The target is a metallo-beta-lactamase domain-containing protein from Ligilactobacillus agilis.

Target sequence: MSQKNITIKPYFVSHQNVVNTGYTLTTNNGLKVLYASDLDHVFQSNPAQKQTSLPLNYGPQGQPQPLTENEKFNIMFLEANYDRDILNKVLLTDPNNAHAKGNQRHISEQETWKYLQYSLHPQGIFIPLHASKEFGTLCQDLT

Starting binder sequence: MIIVGPEDAEELVAIIKAIIKVIRDGEARRPDPENPLEPIEVDDEDLFELVDALEEVVERYQARQ

Co-folded model of the target and the binder:
Amino acid sequence: MSQKNITIKPYFVSHQNVVNTGYTLTTNNGLKVLYASDLDHVFQSNPAQKQTSLPLNYGPQGQPQPLTENEKFNIMFLEANYDRDILNKVLLTDPNNAHAKGNQRHISEQETWKYLQYSLHPQGIFIPLHASKEFGTLCQDLT
Amino acid sequence: MIIVGPEDAEELVAIIKAIIKVIRDGEARRPDPENPLEPIEVDDEDLFELVDALEEVVERYQARQ
């Protein structure tokens, strides 16, 4: 039996005022995996700072750029907690809703979808994590 | 792109959570806080079995296309 190597890279992500860790994995067969949950954003306004965000490329003026084909992930387990429009409507009518305020510590479906366009291989697999039944659109519960 | 909903994702999510638990609990070292991009190579039999399982399930989903 031969030993295999699995390459693991940690990434620090923001969860409000707490730092959590996401991971990327690369298998010997070249499968590229991303896992990140309990984060509130991916994109930053100043990419020149030392990054605690998930993998991205940047253009000469600091604008986000897609990963190259060899950098893109084959499977991404990434949080997509709430729909921004649903959450905003709740907070407009009930600004002190504790559940809605709690979800602001998490990443929106819209931001996750945007990051997928930069990072997921065209034939890749997306698995949404922590999808909100109350404020999201990705947790279809027929029961 | 293939989006897998929660019911179909249950197997994949169970596998990835087990992988992450092994990384966090076991012989894997903490990431280097000075260089978060530095790779960590892990030599763990249980982790290899879980990654093999993940690869098999991913291949099954991709073959449906």
């Amino acid at each position: 039996m031969s030993q295999k190597n699995i390459t693991i890279k940690p990434y620090f992500v923001s969860h409000q005022n707490v730092v959590n860790t996401g991971y990327t994995l690369t298998t010997n067969n070249g499968l590229k995996v991303l896992y990140a949950s309990d984060l509130d954003h991916v994109f930053q306004s100043n990419p020149a700072q030392k990054q605690t965000s998930l993998p991205l490329n940047y253009g000469p003026q600091g604008q986000p750029q897609p990963l190259t084909e060899n950098e893109k992930f084959n499977i991404m387990f990434l949080e997509a907690n709430y729909d921004r429009d649903i959450l905003n409507k709740v907070l407009l009518t009930d600004p002190n809703n504790a559940h809605a305020k709690g979800n602001q510590r998490h990443i929106s479906e819209q931001e996750t979808w945007k990051y997928l366009q930069y990072s997921l291989h065209p034939q890749g697999i997306f698995i949404p994590l922590h999808a909100s039944k109350e404020f999201g659109t990705l947790c279809q519960d027929l029961t | 792109m293939i989006i897998v909903g929660p019911e179909d994702a249950e197997e994949l999510v169970a596998i990835i959570k087990a992988i992450i638990k092994v990384i966090r609990d076991g012989e894997a070292r903490r990431p280097d806080p000075e260089n978060p991009l530095e790779p960590i190579e892990v030599d763990d039999e249980d982790l290899f079995e879980l990654v093999d399982a993940l690869e098999e399930v991913v291949e099954r989903y991709q073959a449906r296309q």

All structures and binding effects described here are computed predictions, and none has been measured.

In the first step, the predicted effect of phenylalanine in place of the binder's Ile19 is strongly negative. The isoleucine, in the first helix, only grazes target Leu25, and the variant cannot be placed on the target with confidence. A rigid aromatic ring may be too bulky for this position, although there is no reliable structure to confirm it. The starting design remains the current lead.

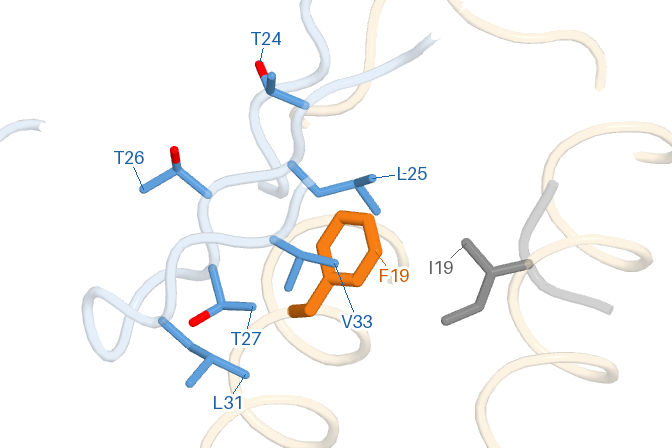
Phenylalanine (orange) in place of binder Ile19 (gray), overlaid on the earlier pose, with target Leu25, Thr27, Leu31 and Val33 in blue. The close-ups each come from a single predicted structure, whose polar contacts are dashed; some don't hold up in repeat predictions, and the text doesn't count them.

The variant with tryptophan in place of binder Val58 is predicted to bind about as well as the current lead. From the second helix, valine rests against target Leu31, while the larger indole also reaches target Asn74, Ile75, Gly124 and Ile125. However, binder Met1 and Ile2 lose their backbone hydrogen bonds to target Pro122 and Gly124, which may offset the added packing. The mutation is not kept.

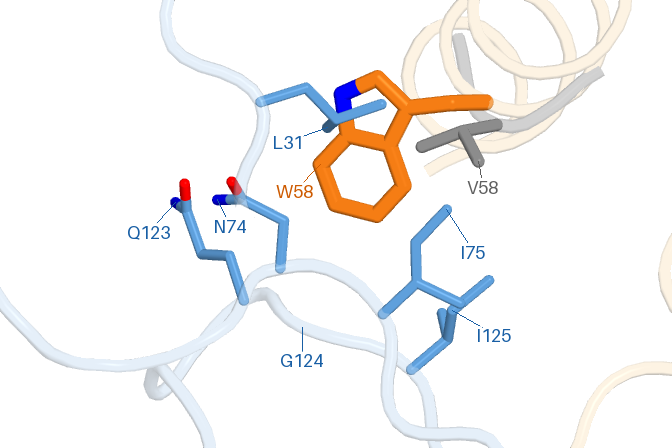
Tryptophan in place of binder Val58, with target Leu31, Asn74, Ile75 and Ile125.

Tyrosine in place of binder Val4 greatly weakens the modelled interaction. This valine, in the N-terminal loop, forms a backbone hydrogen bond with target Phe126 and lays its side chain against target Ile127. The variant has no dependable bound arrangement. Valine favors an extended backbone and needs little room, so it plausibly suits this close pairing of chains better than a large phenol, and it stays.

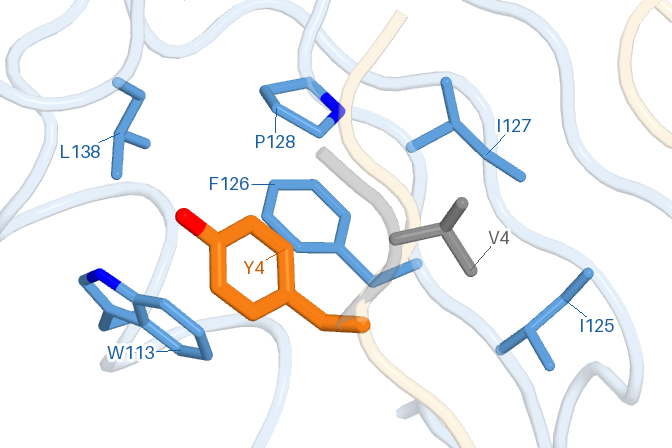
Tyrosine in place of binder Val4, with target Trp113, Ile125, Phe126 and Ile127.

Together, glycine in place of binder Arg24, aspartate in place of Val51 and proline in place of Glu55 are expected to weaken the complex severely. Gly24 gives up arginine's contact with target Tyr23 and its hydrogen bond to the backbone of target Thr21. Asp51 gains a hydrogen bond to the backbone of target Asn28 but sets a charge against nonpolar target Ile6. Pro55 touches target Asn29 and Leu31 but loses glutamate's hydrogen bonds to target Thr27 and Asn29. Glycine and proline also tend to destabilize helices, so any of the three could contribute. All are discarded.

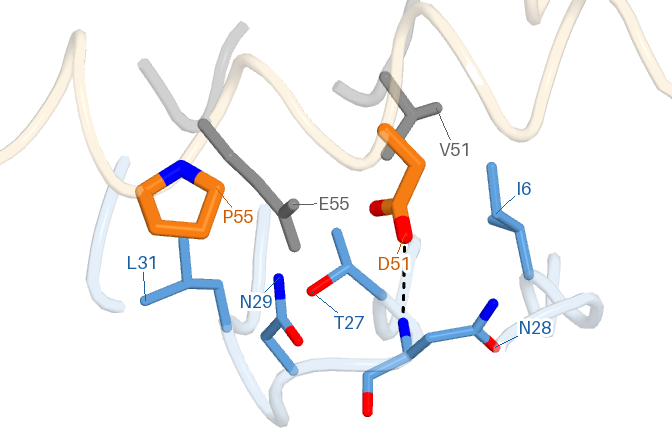
Aspartate in place of binder Val51 and proline in place of Glu55, with target Ile6, Thr27, Asn28, Asn29 and Leu31.

With alanine in place of its Leu12, the binder is predicted to bind far more weakly. Leucine extends from the first helix into a hydrophobic cluster of target Ile75, Phe77 and Ile127, whereas the alanine variant yields no trustworthy model of the complex. A lone methyl group probably covers too little of this surface. The current lead keeps its leucine.

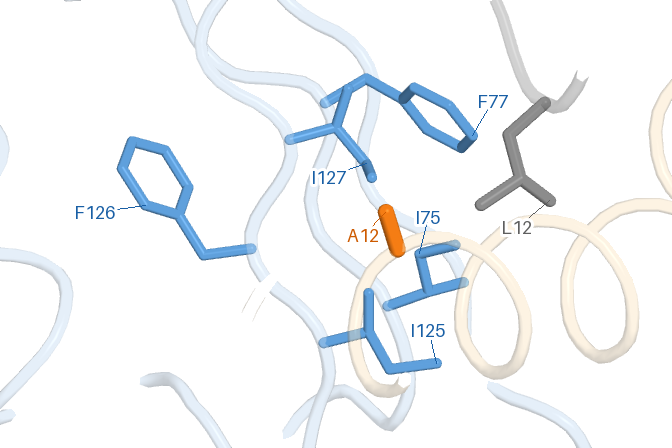
Alanine in place of binder Leu12, overlaid on the earlier pose, with target Ile75, Phe77 and Ile127.

The computed effect of histidine in place of binder Met1, phenylalanine in place of Ile20 and serine in place of Ile40 is negative. His1 still meets target Leu120 but loses target Trp113 and the backbone hydrogen bond to target Pro122. Phe20 lies against target Tyr23 and Tyr35, as isoleucine does. Ser40, in the binder's strand, keeps the backbone bond to target Ile8 but no longer covers target Pro10. Lost nonpolar contact is a likely cause, though no single mutation can be blamed, and the set is dropped.

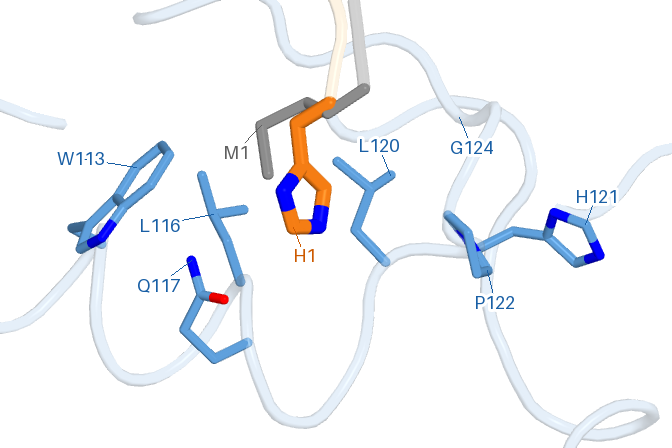
Histidine in place of binder Met1, with target Trp113, Leu120 and Pro122.

The variant with phenylalanine in place of binder Ile40 is predicted to bind the target better. The backbone hydrogen bond to target Ile8 and the contact with target Pro10 both persist, and the ring now also leans against Ile8. Elsewhere, binder Leu54 gains target Leu31 and binder Val58 gains target Ile125. A broad, flat side chain appears to cover the nonpolar face of this target strand more fully while preserving the pairing. This variant becomes the current lead.

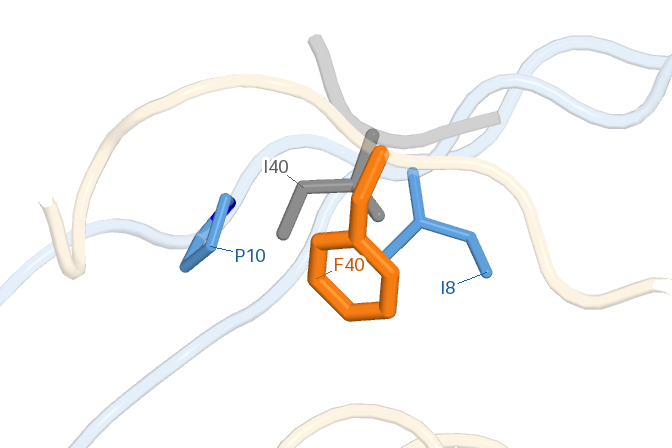
Phenylalanine in place of binder Ile40, with target Ile8 and Pro10.

Asparagine in place of binder Asp43 leaves the predicted interaction essentially alone. Neither side chain makes lasting contact with the target from this loop, so removing the charge presumably matters little. Nearby, binder Val42 trades its contact with target Ile8 for a backbone hydrogen bond to target Ile6. Aspartate is retained.

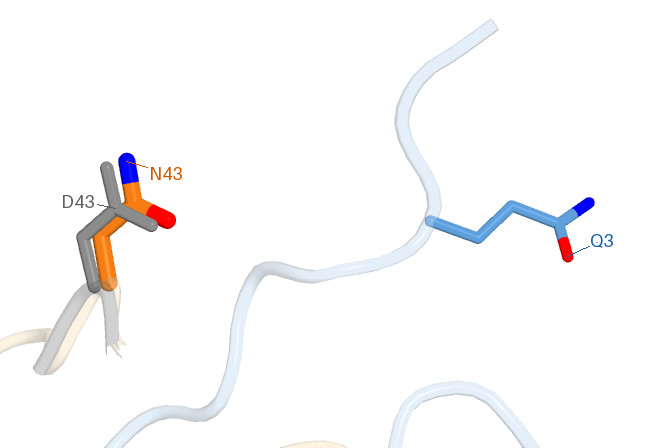
Asparagine in place of binder Asp43, with target Gln3.

Leucine in place of binder Ile23 is expected to weaken the complex. From the first helix, both isomers touch target Ile8 and Tyr23, and leucine additionally reaches target Leu25, so the contacts do not explain the result. Moving the side chain's branch point may give a less comfortable fit despite the wider reach. The current lead is unchanged.

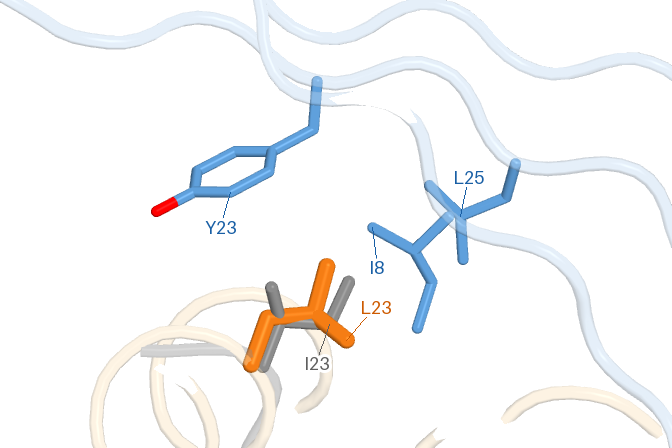
Leucine in place of binder Ile23, with target Ile8, Tyr23 and Leu25.

With threonine in place of its Ile2, the binder is modelled as binding about as strongly as before. Threonine gives up packing against target Gln123 and Ile125, but keeps the backbone hydrogen bond to target Gly124 and adds one to target Phe126. Both residues are beta-branched, and supporting an extended backbone may matter more here than hydrophobicity. The mutation is not carried forward.

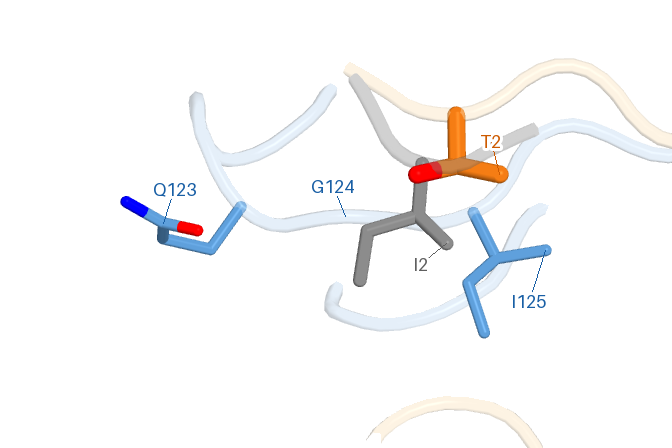
Threonine in place of binder Ile2, with target Gln123, Gly124 and Ile125.

The predicted effect of threonine in place of binder Ile2, combined with glycine in place of Leu37 and isoleucine in place of Phe48, is negative. Thr2 behaves as in the previous step, and Ile48 preserves the contacts with target Lys4 and Ile6. Leu37, in a binder loop, spans target Pro10, Tyr11 and Phe12 and hydrogen-bonds through its backbone to target Lys9, whereas glycine only brushes that stretch. The lost side chain and added flexibility make Gly37 a plausible cause, but it is not tested alone. None of the three is adopted.

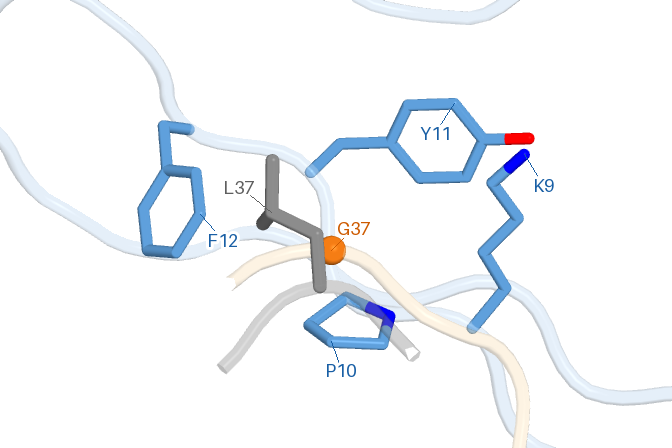
Glycine in place of binder Leu37, with target Lys9, Pro10, Tyr11 and Phe12.

The variant with tryptophan in place of both binder Ile19 and Phe40, and lysine in place of Phe48, is predicted to bind far worse. Trp40 retains the contacts with target Ile8 and Pro10, but Trp19 finds no stable partner on the target, and Lys48 loses target Lys4 and Ile6. The whole binder shifts, and its Asp52 loses a salt bridge to target Lys4. Crowding at position 19 and repulsion between the two lysines are both possible explanations. The current lead stands.

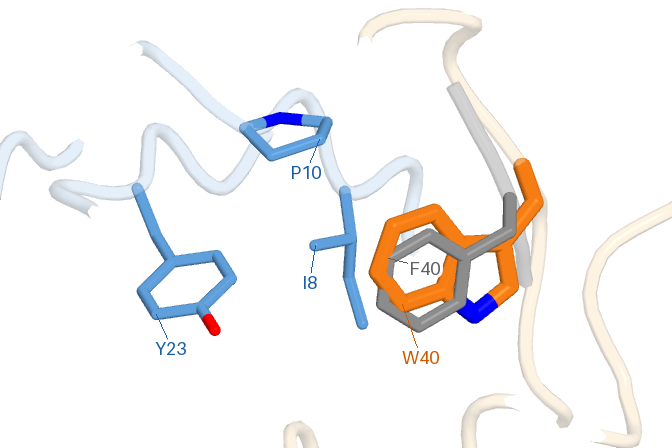
Tryptophan in place of binder Phe40, with target Ile8, Pro10 and Tyr23.

Proline in place of binder Leu12, methionine in place of Ile16 and alanine in place of Ile23, all in the first helix, leave the modelled interaction about the same. Pro12 loses target Ile75 but still covers target Phe77 and Ile127, perhaps because its ring offers more nonpolar surface than alanine and is tolerated early in a helix. Met16 adds target Val33 to its contacts with target Tyr35 and Phe77, while Ala23 keeps target Ile8 and loses target Tyr23. Gains and losses may cancel, and the set is not kept.

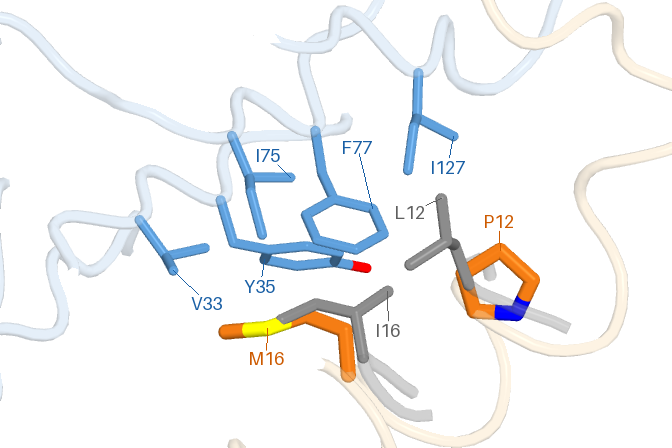
Methionine in place of binder Ile16 and proline in place of Leu12, with target Val33, Tyr35, Ile75, Phe77 and Ile127.

Lysine in place of binder Arg24 is expected to leave the complex about as stable. Both residues lie against target Tyr23, and both carry a positive charge on a long aliphatic stem, which probably makes them interchangeable here. Arginine stays in the current lead.

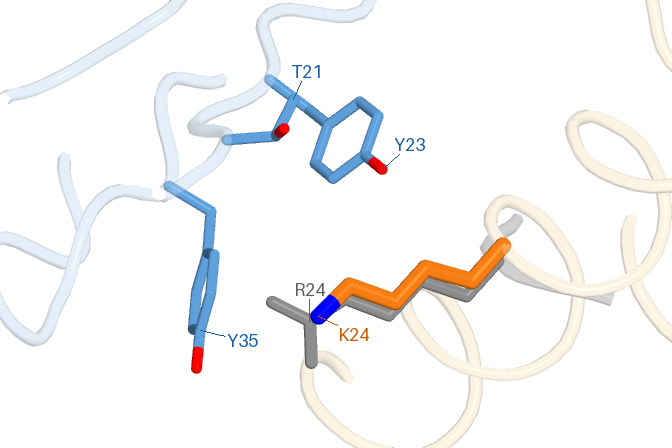
Lysine in place of binder Arg24, with target Thr21, Tyr23 and Tyr35.

With glutamate in place of both its Arg24 and Gly26, and isoleucine in place of Phe48, the binder is predicted to bind more strongly. Glu24 still rests on target Tyr23, suggesting that this contact needs no positive charge. Glu26 makes no persistent target contact, and Ile48 only skims target Gln3 and Ile6, where phenylalanine sits firmly against target Lys4 and Ile6. These contacts do not explain the gain. Replacing glycine may steady the first helix, and the second helix repacks, with binder Val51 reaching target Leu25 and binder Leu54 reaching target Ile75. All three mutations enter the current lead, with their individual contributions unresolved.

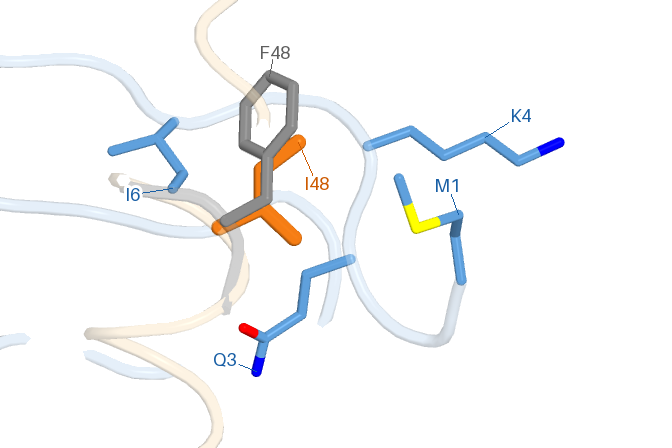
Isoleucine in place of binder Phe48, with target Gln3, Lys4 and Ile6.

The computed effect of aspartate in place of binder Glu45 is neutral. Neither residue engages the target from this position in the second helix, and shortening the side chain preserves its charge. The mutation is set aside.

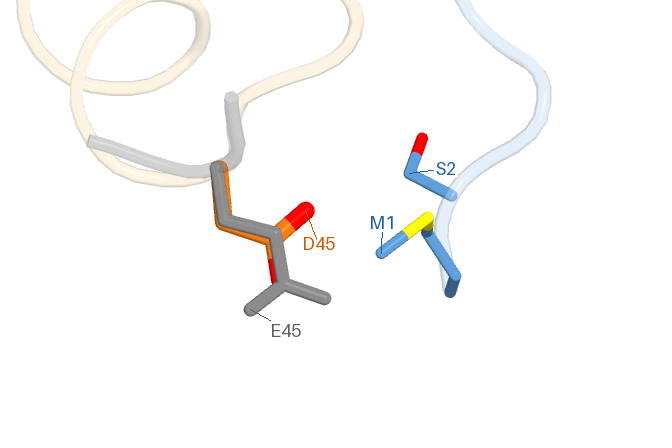
Aspartate in place of binder Glu45, with target Met1 and Ser2.

The variant with serine in place of binder Met1, isoleucine in place of Leu47 and lysine in place of Ile48 is predicted to bind worse. Ser1 keeps target Leu120 and the backbone bond to target Pro122 but loses target Trp113, and neighboring binder Ile2 loses target Ile125. Ile47 meets target Ile6 as leucine does, and position 48 remains at the fringe of the interface. Uncovering part of the target's tryptophan may be costly, as with His1, but neither step isolates that change. These mutations are rejected.

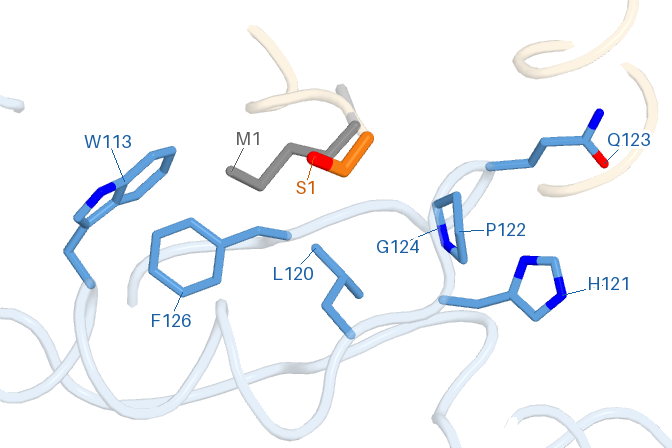
Serine in place of binder Met1, with target Trp113, Leu120 and Pro122.

Glycine in place of binder Pro6, leucine in place of Ile23 and valine in place of Glu38 sharply weaken the predicted interaction. Position 6 has no sustained target contact before or after, Leu23 keeps target Ile8 and Tyr23, and position 38 stays marginal beside target Pro10. Elsewhere, binder Ile2 and Tyr61 lose target Ile125, and binder Leu37 loses target Pro10. Leu23 is already unfavorable alone in an earlier step, and Gly6 may add to the cost by loosening the N-terminal segment. The current lead is retained.

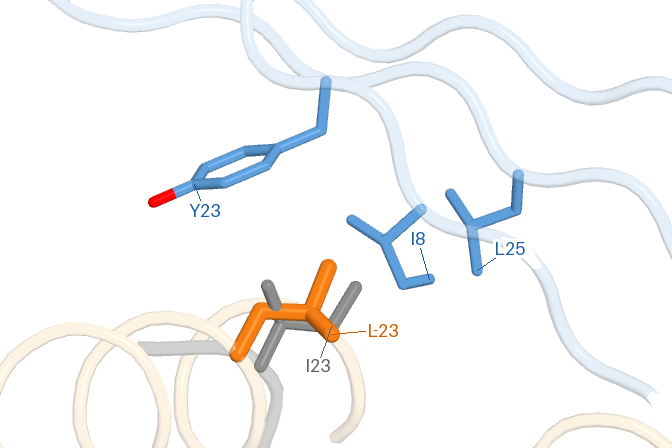
Leucine in place of binder Ile23, with target Ile8, Tyr23 and Leu25.

Alanine in place of binder Leu54 is expected to weaken the complex. Leucine projects from the second helix onto target Val33, Ile75 and Phe77, while alanine reaches none of them, and binder Tyr61 also loses target Ile125. The truncation probably leaves a gap in the hydrophobic center of the interface, and leucine is kept.

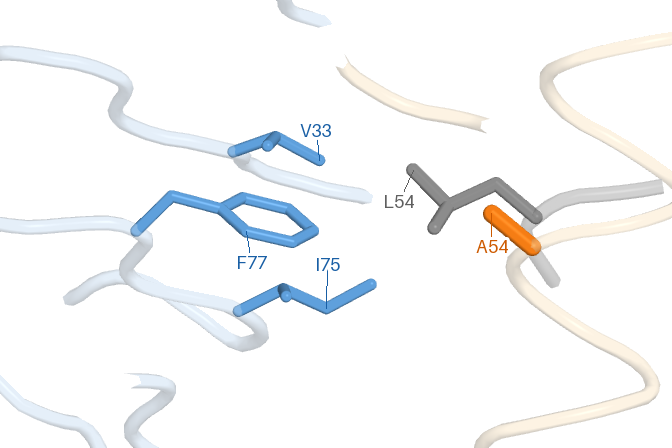
Alanine in place of binder Leu54, with target Val33, Ile75 and Phe77.

The best design overall carries Glu24, Glu26, Phe40 and Ile48. It is predicted to bind far better than the starting design, and its interface is modelled with confidence.

Final binder sequence: MIIVGPEDAEELVAIIKAIIKVIEDEEARRPDPENPLEPFEVDDEDLIELVDALEEVVERYQARQ

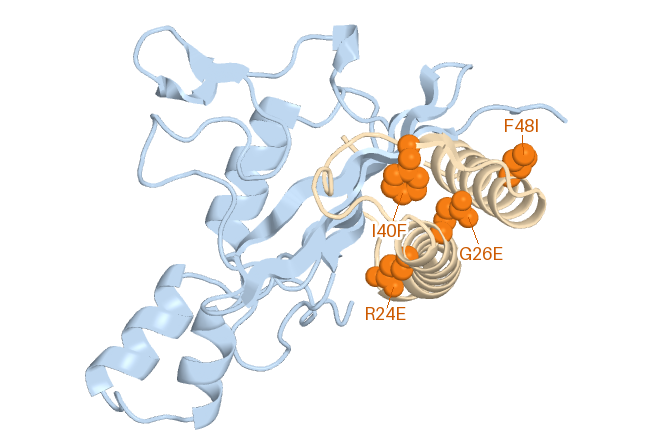
The whole final complex, with the target in pale blue, the binder in pale orange and the side chains that differ from the start as orange spheres.

For this target, the predictions favor a binder that covers the hydrophobic face of its strands and pairs with their backbone on either side. On one side, binder residues 1 to 4 hydrogen-bond to target Pro122, Gly124 and Phe126, with methionine at position 1 reaching target Trp113, isoleucine or threonine at 2, and a compact valine at 4. On the other, binder residues 40 and 42 pair with target Ile8 and Ile6. Phenylalanine at 40 is the only mutation that improves predicted binding on its own, and binder Leu37 extends the coverage across target Pro10 to Phe12.

Between these edges, the predictions favor substantial aliphatic side chains on the binder: leucines at 12 and 54 around target Phe77, and isoleucines at 16, 20 and 23 along target Tyr35 and Tyr23. Binder position 24 accepts a long side chain of either charge, and Glu24, Glu26 and Ile48 are favored as a group, while conservative changes at 43 and 45 make little difference. The changes to avoid are aromatic bulk at binder positions 4 and 19, alanine at 12 or 54, and leucine at 23. On the weaker evidence of combined mutations, the predictions also disfavor glycine at contact positions and polar residues in place of nonpolar ones at 1, 40 and 51.